# A nanobody against ribosomal protein bS20

The surface this nanobody covered lay on the last two helices of bS20 and its short C-terminal tail, where nonpolar side chains sat among basic and polar ones. The target is a protein of the small ribosomal subunit, here from a bacterium of the candidate phyla.

Target sequence: MPKSKSVLKRIRQNRKRYLENRSKKRRLRTMMKKLLTTDKREEAQKLLPMVQSIIDKSVQDRIIHKNTAARYKRKLYHHLASLP

Starting nanobody: QVQLQESGGGLVQAGGSLRLSCAGSGRIEGFLFVAWFRQAPGKEREFVSSILMADGSTVYRDSVKGRFTIARDNAANAVYLQMNSLKPEDTAVYYCAAIGPRNGRRYWGQGTQVTVSS

All structures and binding effects described here were computed, and none was measured. Residues are numbered sequentially along each chain, without an antibody numbering scheme. Each mutant was made from, and compared with, the best design so far, called the baseline. Substitutions are always in the binder.

## L52S and S57Y

The CDR2 pair L52S and S57Y ranked worse. Binder L52 had rested against target R74, Y77 and H78, while S57 hydrogen-bonded to H78. The mutant could not be placed reliably on the target. Lost nonpolar contact or crowding by tyrosine could each have been responsible.

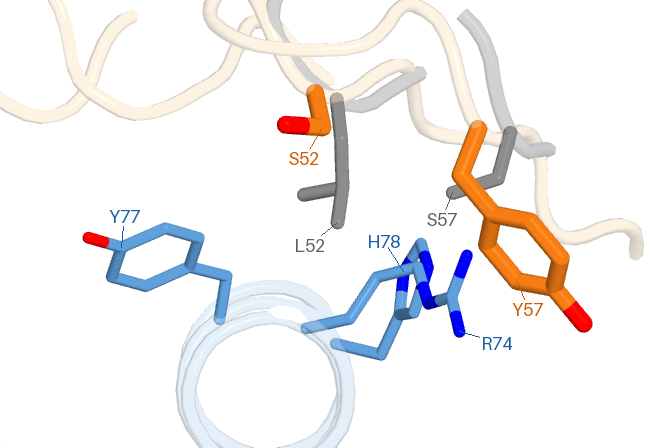
L52S and S57Y near target R74, Y77 and H78, with old side chains gray, new ones orange and target residues blue. Only one of the repeated predictions is pictured each time, with dashes for its possible hydrogen bonds; only those that persist from model to model count as bonds in the text.

## I99Y

I99Y, in CDR3, ranked better and became the baseline. Like isoleucine, the tyrosine lay against target L80. Binder R102 gained a backbone hydrogen bond to target Q52, while framework F37 and F47 lost contacts with target S82, L83 and P84. The benefit may have come from a resettling of CDR3.

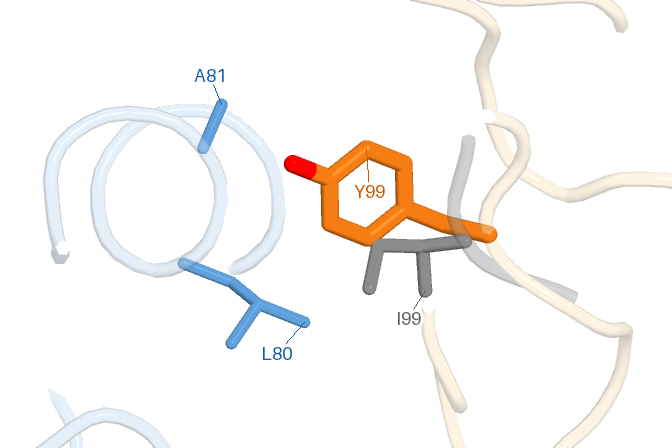
I99Y beside target L80 and A81.

## R106G

With R106G, the design ranked worse. This CDR3 arginine had hydrogen-bonded to the backbone of target L83 and leaned on target R41, despite their like charges. Glycine has no side chain to do either, and no dependable pose emerged.

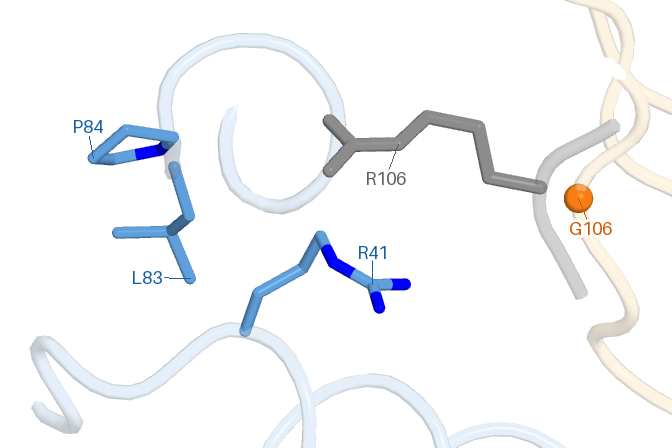
R106G laid onto the earlier pose, with target R41, L83 and P84.

## G104F and R105D

Together, G104F and R105D ranked better and were carried forward. Both CDR3 positions had only grazed the target. F104 now covered target Q45, L48, P49 and L80 and made a backbone hydrogen bond to Q45, to which D105 also bonded. The framework regained its tail contacts, although the Y99 contact with L80 and the R102 bond to Q52 disappeared.

An aromatic ring suits a leucine-rich patch, and aspartate removes positive charge near a basic target. Either could have helped, and neither was tested alone.

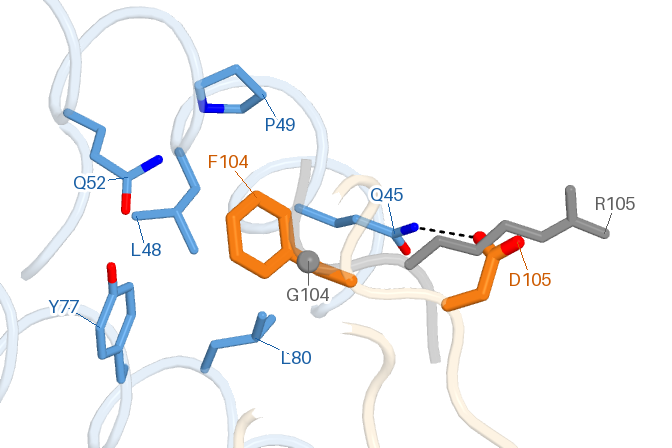
G104F and R105D with target Q45, L48, P49, Q52, Y77 and L80.

## R106Q

R106Q ranked far worse. Glutamine removed the like-charge pairing with target R41 and even hydrogen-bonded to it, but the bond to the target L83 backbone was lost, as was that between binder D105 and target Q45. Reaching the tail apparently mattered more than relieving repulsion.

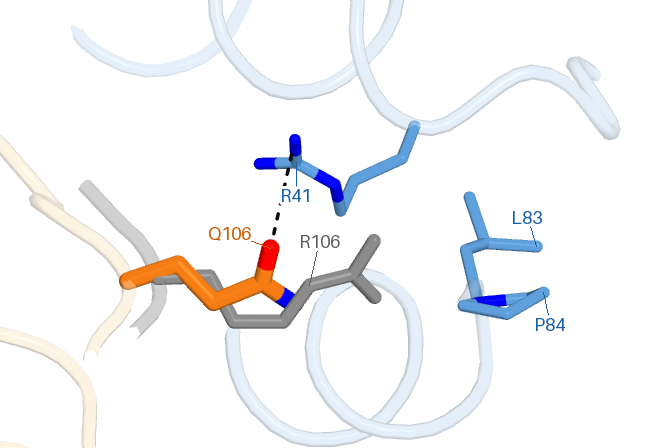
R106Q among target R41, L83 and P84.

## S50Y

The CDR2 substitution S50Y ranked worse. Serine had hydrogen-bonded to target H78, whereas tyrosine lay against H78 and A81 and bonded to the R74 backbone. Binder Y99 regained target L80, but F33 lost it, and F37 left the tail. The larger side chain may have disturbed the surrounding fit.

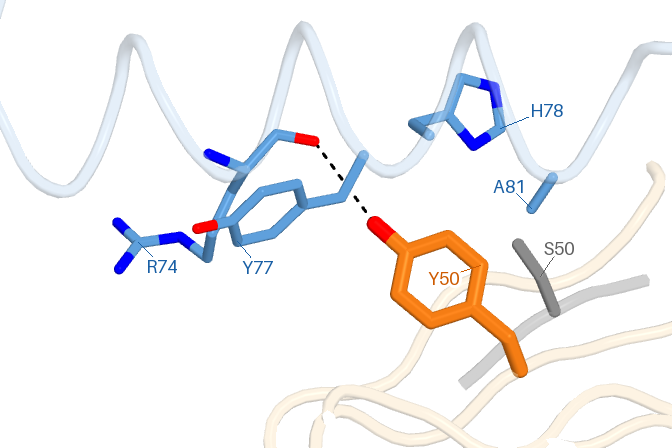
S50Y with target R74, Y77, H78 and A81.

## V59Y

V59Y left the ranking about the same and was not kept. Either side chain at this CDR2 position rested on target H78, and binder Y99 regained contact with target L80. There seemed to be room for a ring, but no reward for it.

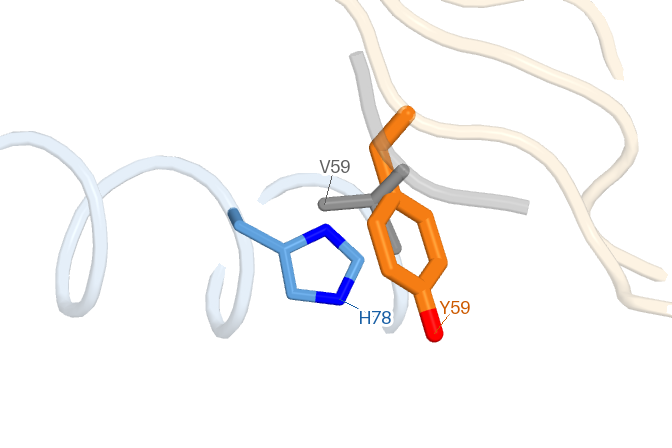
V59Y next to target H78.

## Y99I and R106Q

Combining the reversion Y99I with R106Q gave a mutant that ranked worse. Y99 had only brushed target L80, A81 and L83, and I99 only brushed R41. Q106 again bonded to R41 instead of the L83 backbone, and binder D105 again lost target Q45. The drop was smaller than with R106Q alone, so tyrosine's advantage may have depended on its neighbors.

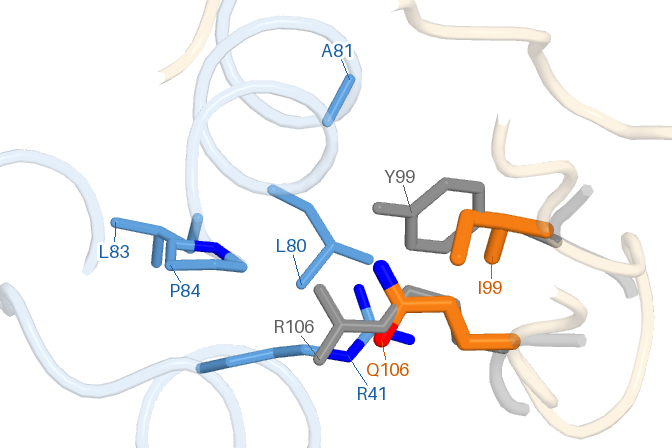
Y99I and R106Q with target R41, L80, A81, L83 and P84.

## A35I and S50L

A35I in CDR1, paired with S50L, ranked far worse. Binder A35 had just reached target A81, and S50 had bonded to H78. No reliable pose was found. Both replacements add bulk, and leucine cannot make serine's hydrogen bond, but their effects could not be separated.

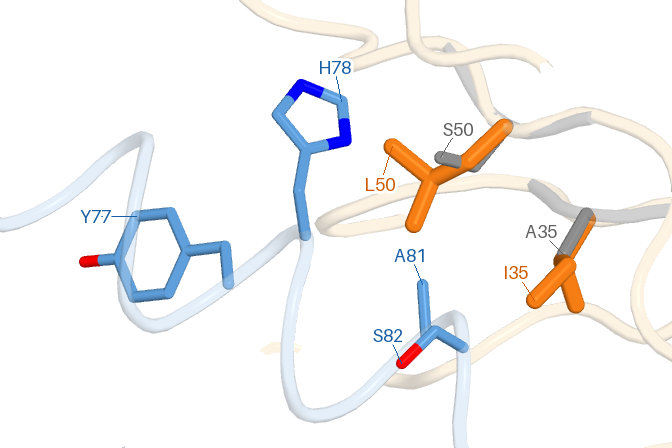
A35I and S50L laid onto the earlier pose, with target Y77, H78, A81 and S82.

## F104W and R106L

The mutant carrying F104W and R106L ranked far worse. Its position on the target was uncertain. Tryptophan enlarged the ring that had covered target L48 and L80, while leucine removed the group that had bonded to the L83 backbone. Since changing R106 alone had already been costly, tryptophan could not be judged.

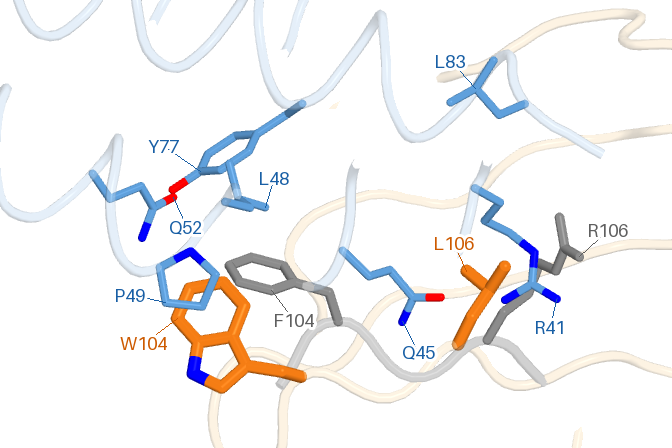
F104W and R106L with target R41, Q45, L48, P49, Q52, Y77 and L83.

## L32A and F104P

L32A with F104P ranked far worse and gave no trustworthy pose. Alanine shortened the CDR1 side chain that had touched target Y77. Proline removed the ring over target L48 and L80, along with the backbone NH, and restricted CDR3. Any of these changes could have contributed.

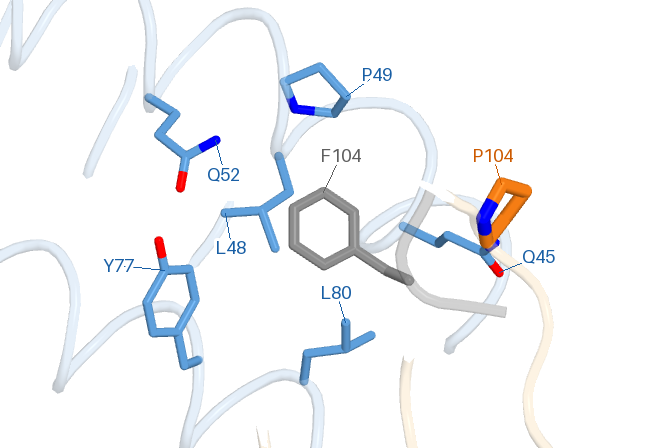
F104P laid onto the earlier pose, with target Q45, L48, P49, Q52, Y77 and L80.

## F33V

F33V, in CDR1, ranked better and joined the baseline. Phenylalanine had touched target Y77, L80 and A81, whereas valine touched only A81. Binder F104 moved off target Q45 and P49 and onto Y77, and Y99 gained a hydrogen bond to the target A81 backbone. The smaller residue probably made room for the CDR3 rings.

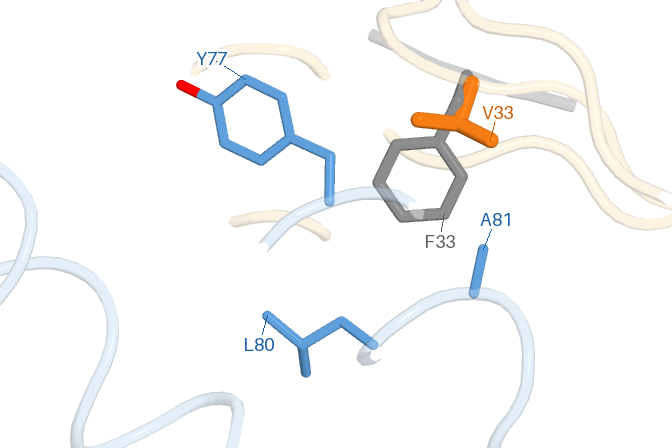
F33V facing target Y77, L80 and A81.

## S50D

S50D ranked far worse. Aspartate kept a hydrogen bond to target H78 and added a salt bridge to R74, but the nanobody adopted a different pose. A charged group larger than serine may not have fitted the earlier arrangement, however attractive the new pairing looked.

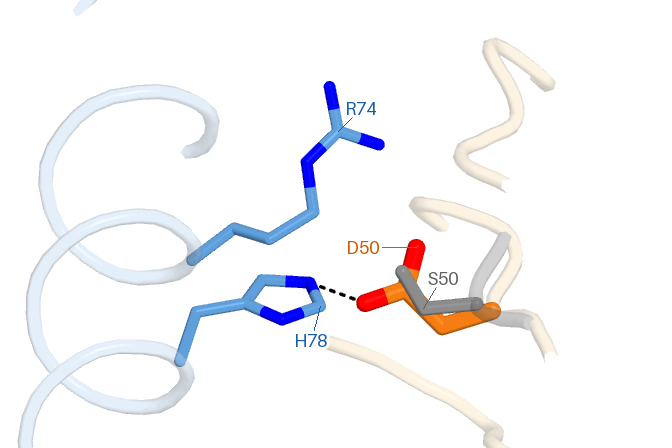
S50D with target R74 and H78, the old binder laid onto the new pose.

## P101R

After P101R, the design ranked about the same, so proline stayed. Neither residue at this CDR3 position made lasting contact with the target, which probably explained the indifference.

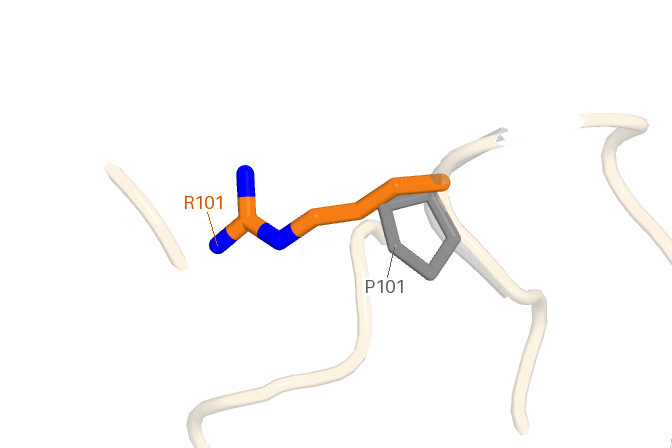
P101R, with no target residue close enough to be drawn.

## A35M and R106K

The pair A35M and R106K ranked worse. Methionine made fuller contact with target A81, and lysine kept arginine's contacts with R41 and the L83 backbone. However, binder Y99 exchanged target A81 for L80, and N103 lost its backbone bond to target Q45. Methionine may have displaced Y99, though a cost from lysine could not be excluded.

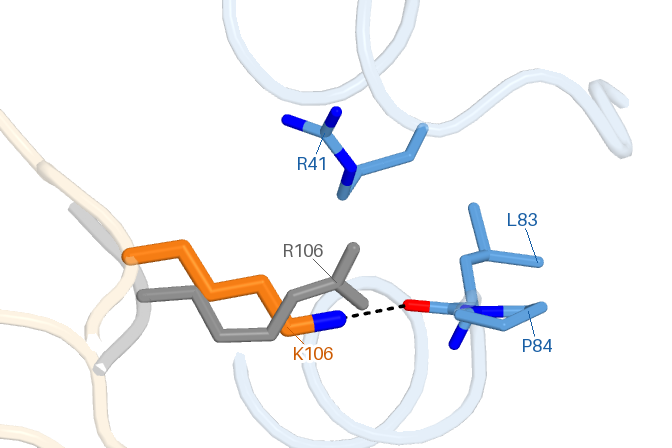
R106K with target R41, L83 and P84.

## I51S

I51S ranked level with the baseline and was set aside. Isoleucine and serine alike only skimmed target H78, so this CDR2 side chain seemed to contribute little to the interface.

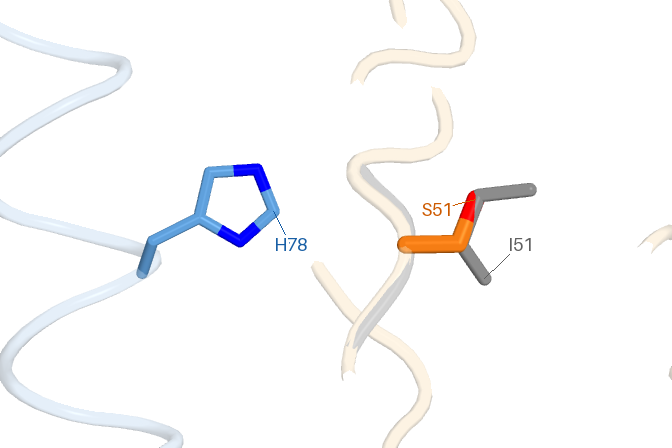
I51S near target H78.

## D55W

D55W made no real difference to the ranking, and aspartate was retained. This CDR2 position traded a salt bridge with target R74 for tryptophan contacts with R74 and Y77, while binder L52 gained contact with H78. The added packing may have offset the lost charge pairing.

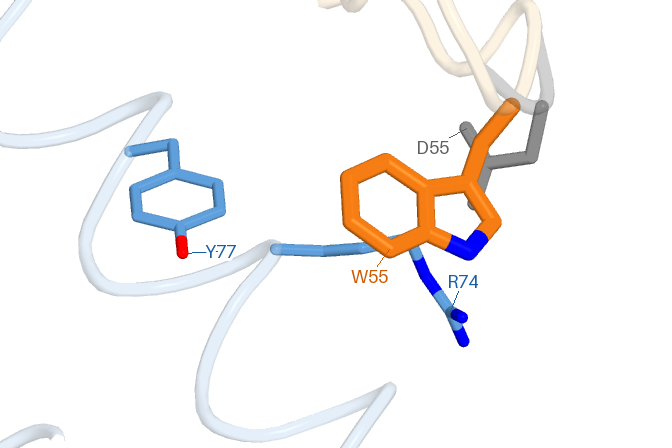
D55W beside target R74 and Y77.

## F104Y and R106A

F104Y together with R106A ranked far worse. The pose shifted: binder Y104 left target L48 and L80 to lie on K73, R74 and Y77, with a backbone bond to K73. A106 merely grazed target D56, and the hydrogen bonds from binder Y99 and D105 were lost. Losing the arginine's hold on the tail may have let the binder slide, but tyrosine's part was unresolved.

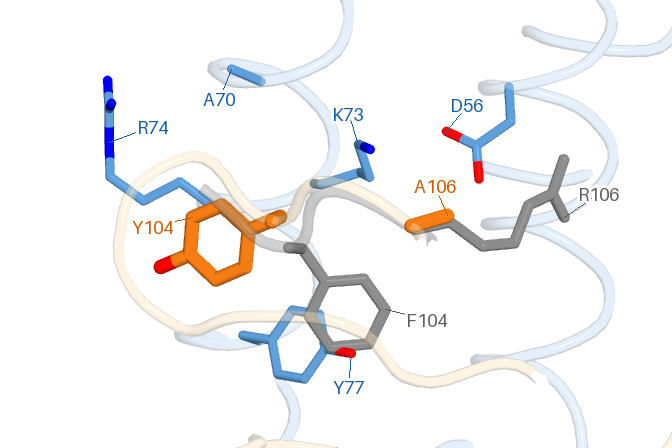
F104Y and R106A with target D56, A70, K73, R74 and Y77, the old binder laid onto the new pose.

## N103S and R106W

With N103S and R106W in CDR3, the mutant ranked far worse and could not be confidently positioned. Binder N103 had bonded to target Q45 through the backbone, which serine could in principle also do. Replacing R106, with its bond to target L83, was the likelier cause, though this remained an inference.

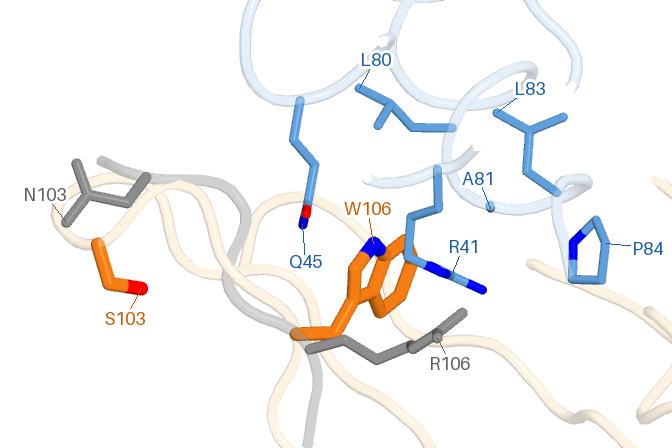
N103S and R106W with target R41, Q45, L80, A81, L83 and P84.

## The final design

The best design overall carried F33V, I99Y, G104F and R105D. It ranked far better than the start, and its interface was predicted with confidence.

Final nanobody: QVQLQESGGGLVQAGGSLRLSCAGSGRIEGFLVVAWFRQAPGKEREFVSSILMADGSTVYRDSVKGRFTIARDNAANAVYLQMNSLKPEDTAVYYCAAYGPRNFDRYWGQGTQVTVSS

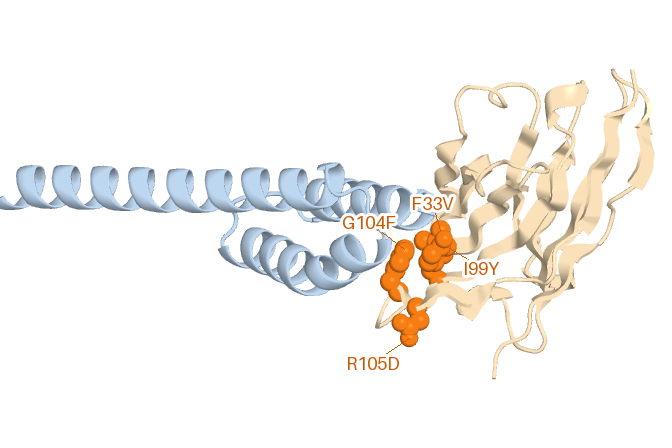
The final complex, with the target pale blue, the binder pale orange and side chains that differ from the start as orange spheres.

## What this target wants from a binder

The predictions favored nonpolar cover for target L48, Y77, L80 and A81. Binder F104 supplied a ring, Y99 packed against A81 and bonded to its backbone, and a small V33 appeared to leave room for both. L32 and L52 flanked target Y77, while framework F37 and F47 covered the end of the helix and the tail.

Among polar contacts, the predictions favored arginine at binder position 106, reaching the target L83 backbone despite nearby R41. Every mutant that replaced it ranked lower. They also favored a small serine at 50 for target H78, which S57 bonded to as well, while N103 and D105 engaged target Q45. Binder positions 51, 55, 59 and 101 tolerated the substitutions tried.

The changes to avoid, on these predictions, were replacing R106 and putting bulk or negative charge at 50. Enlarging A35 was also suspect, although it was never tested alone.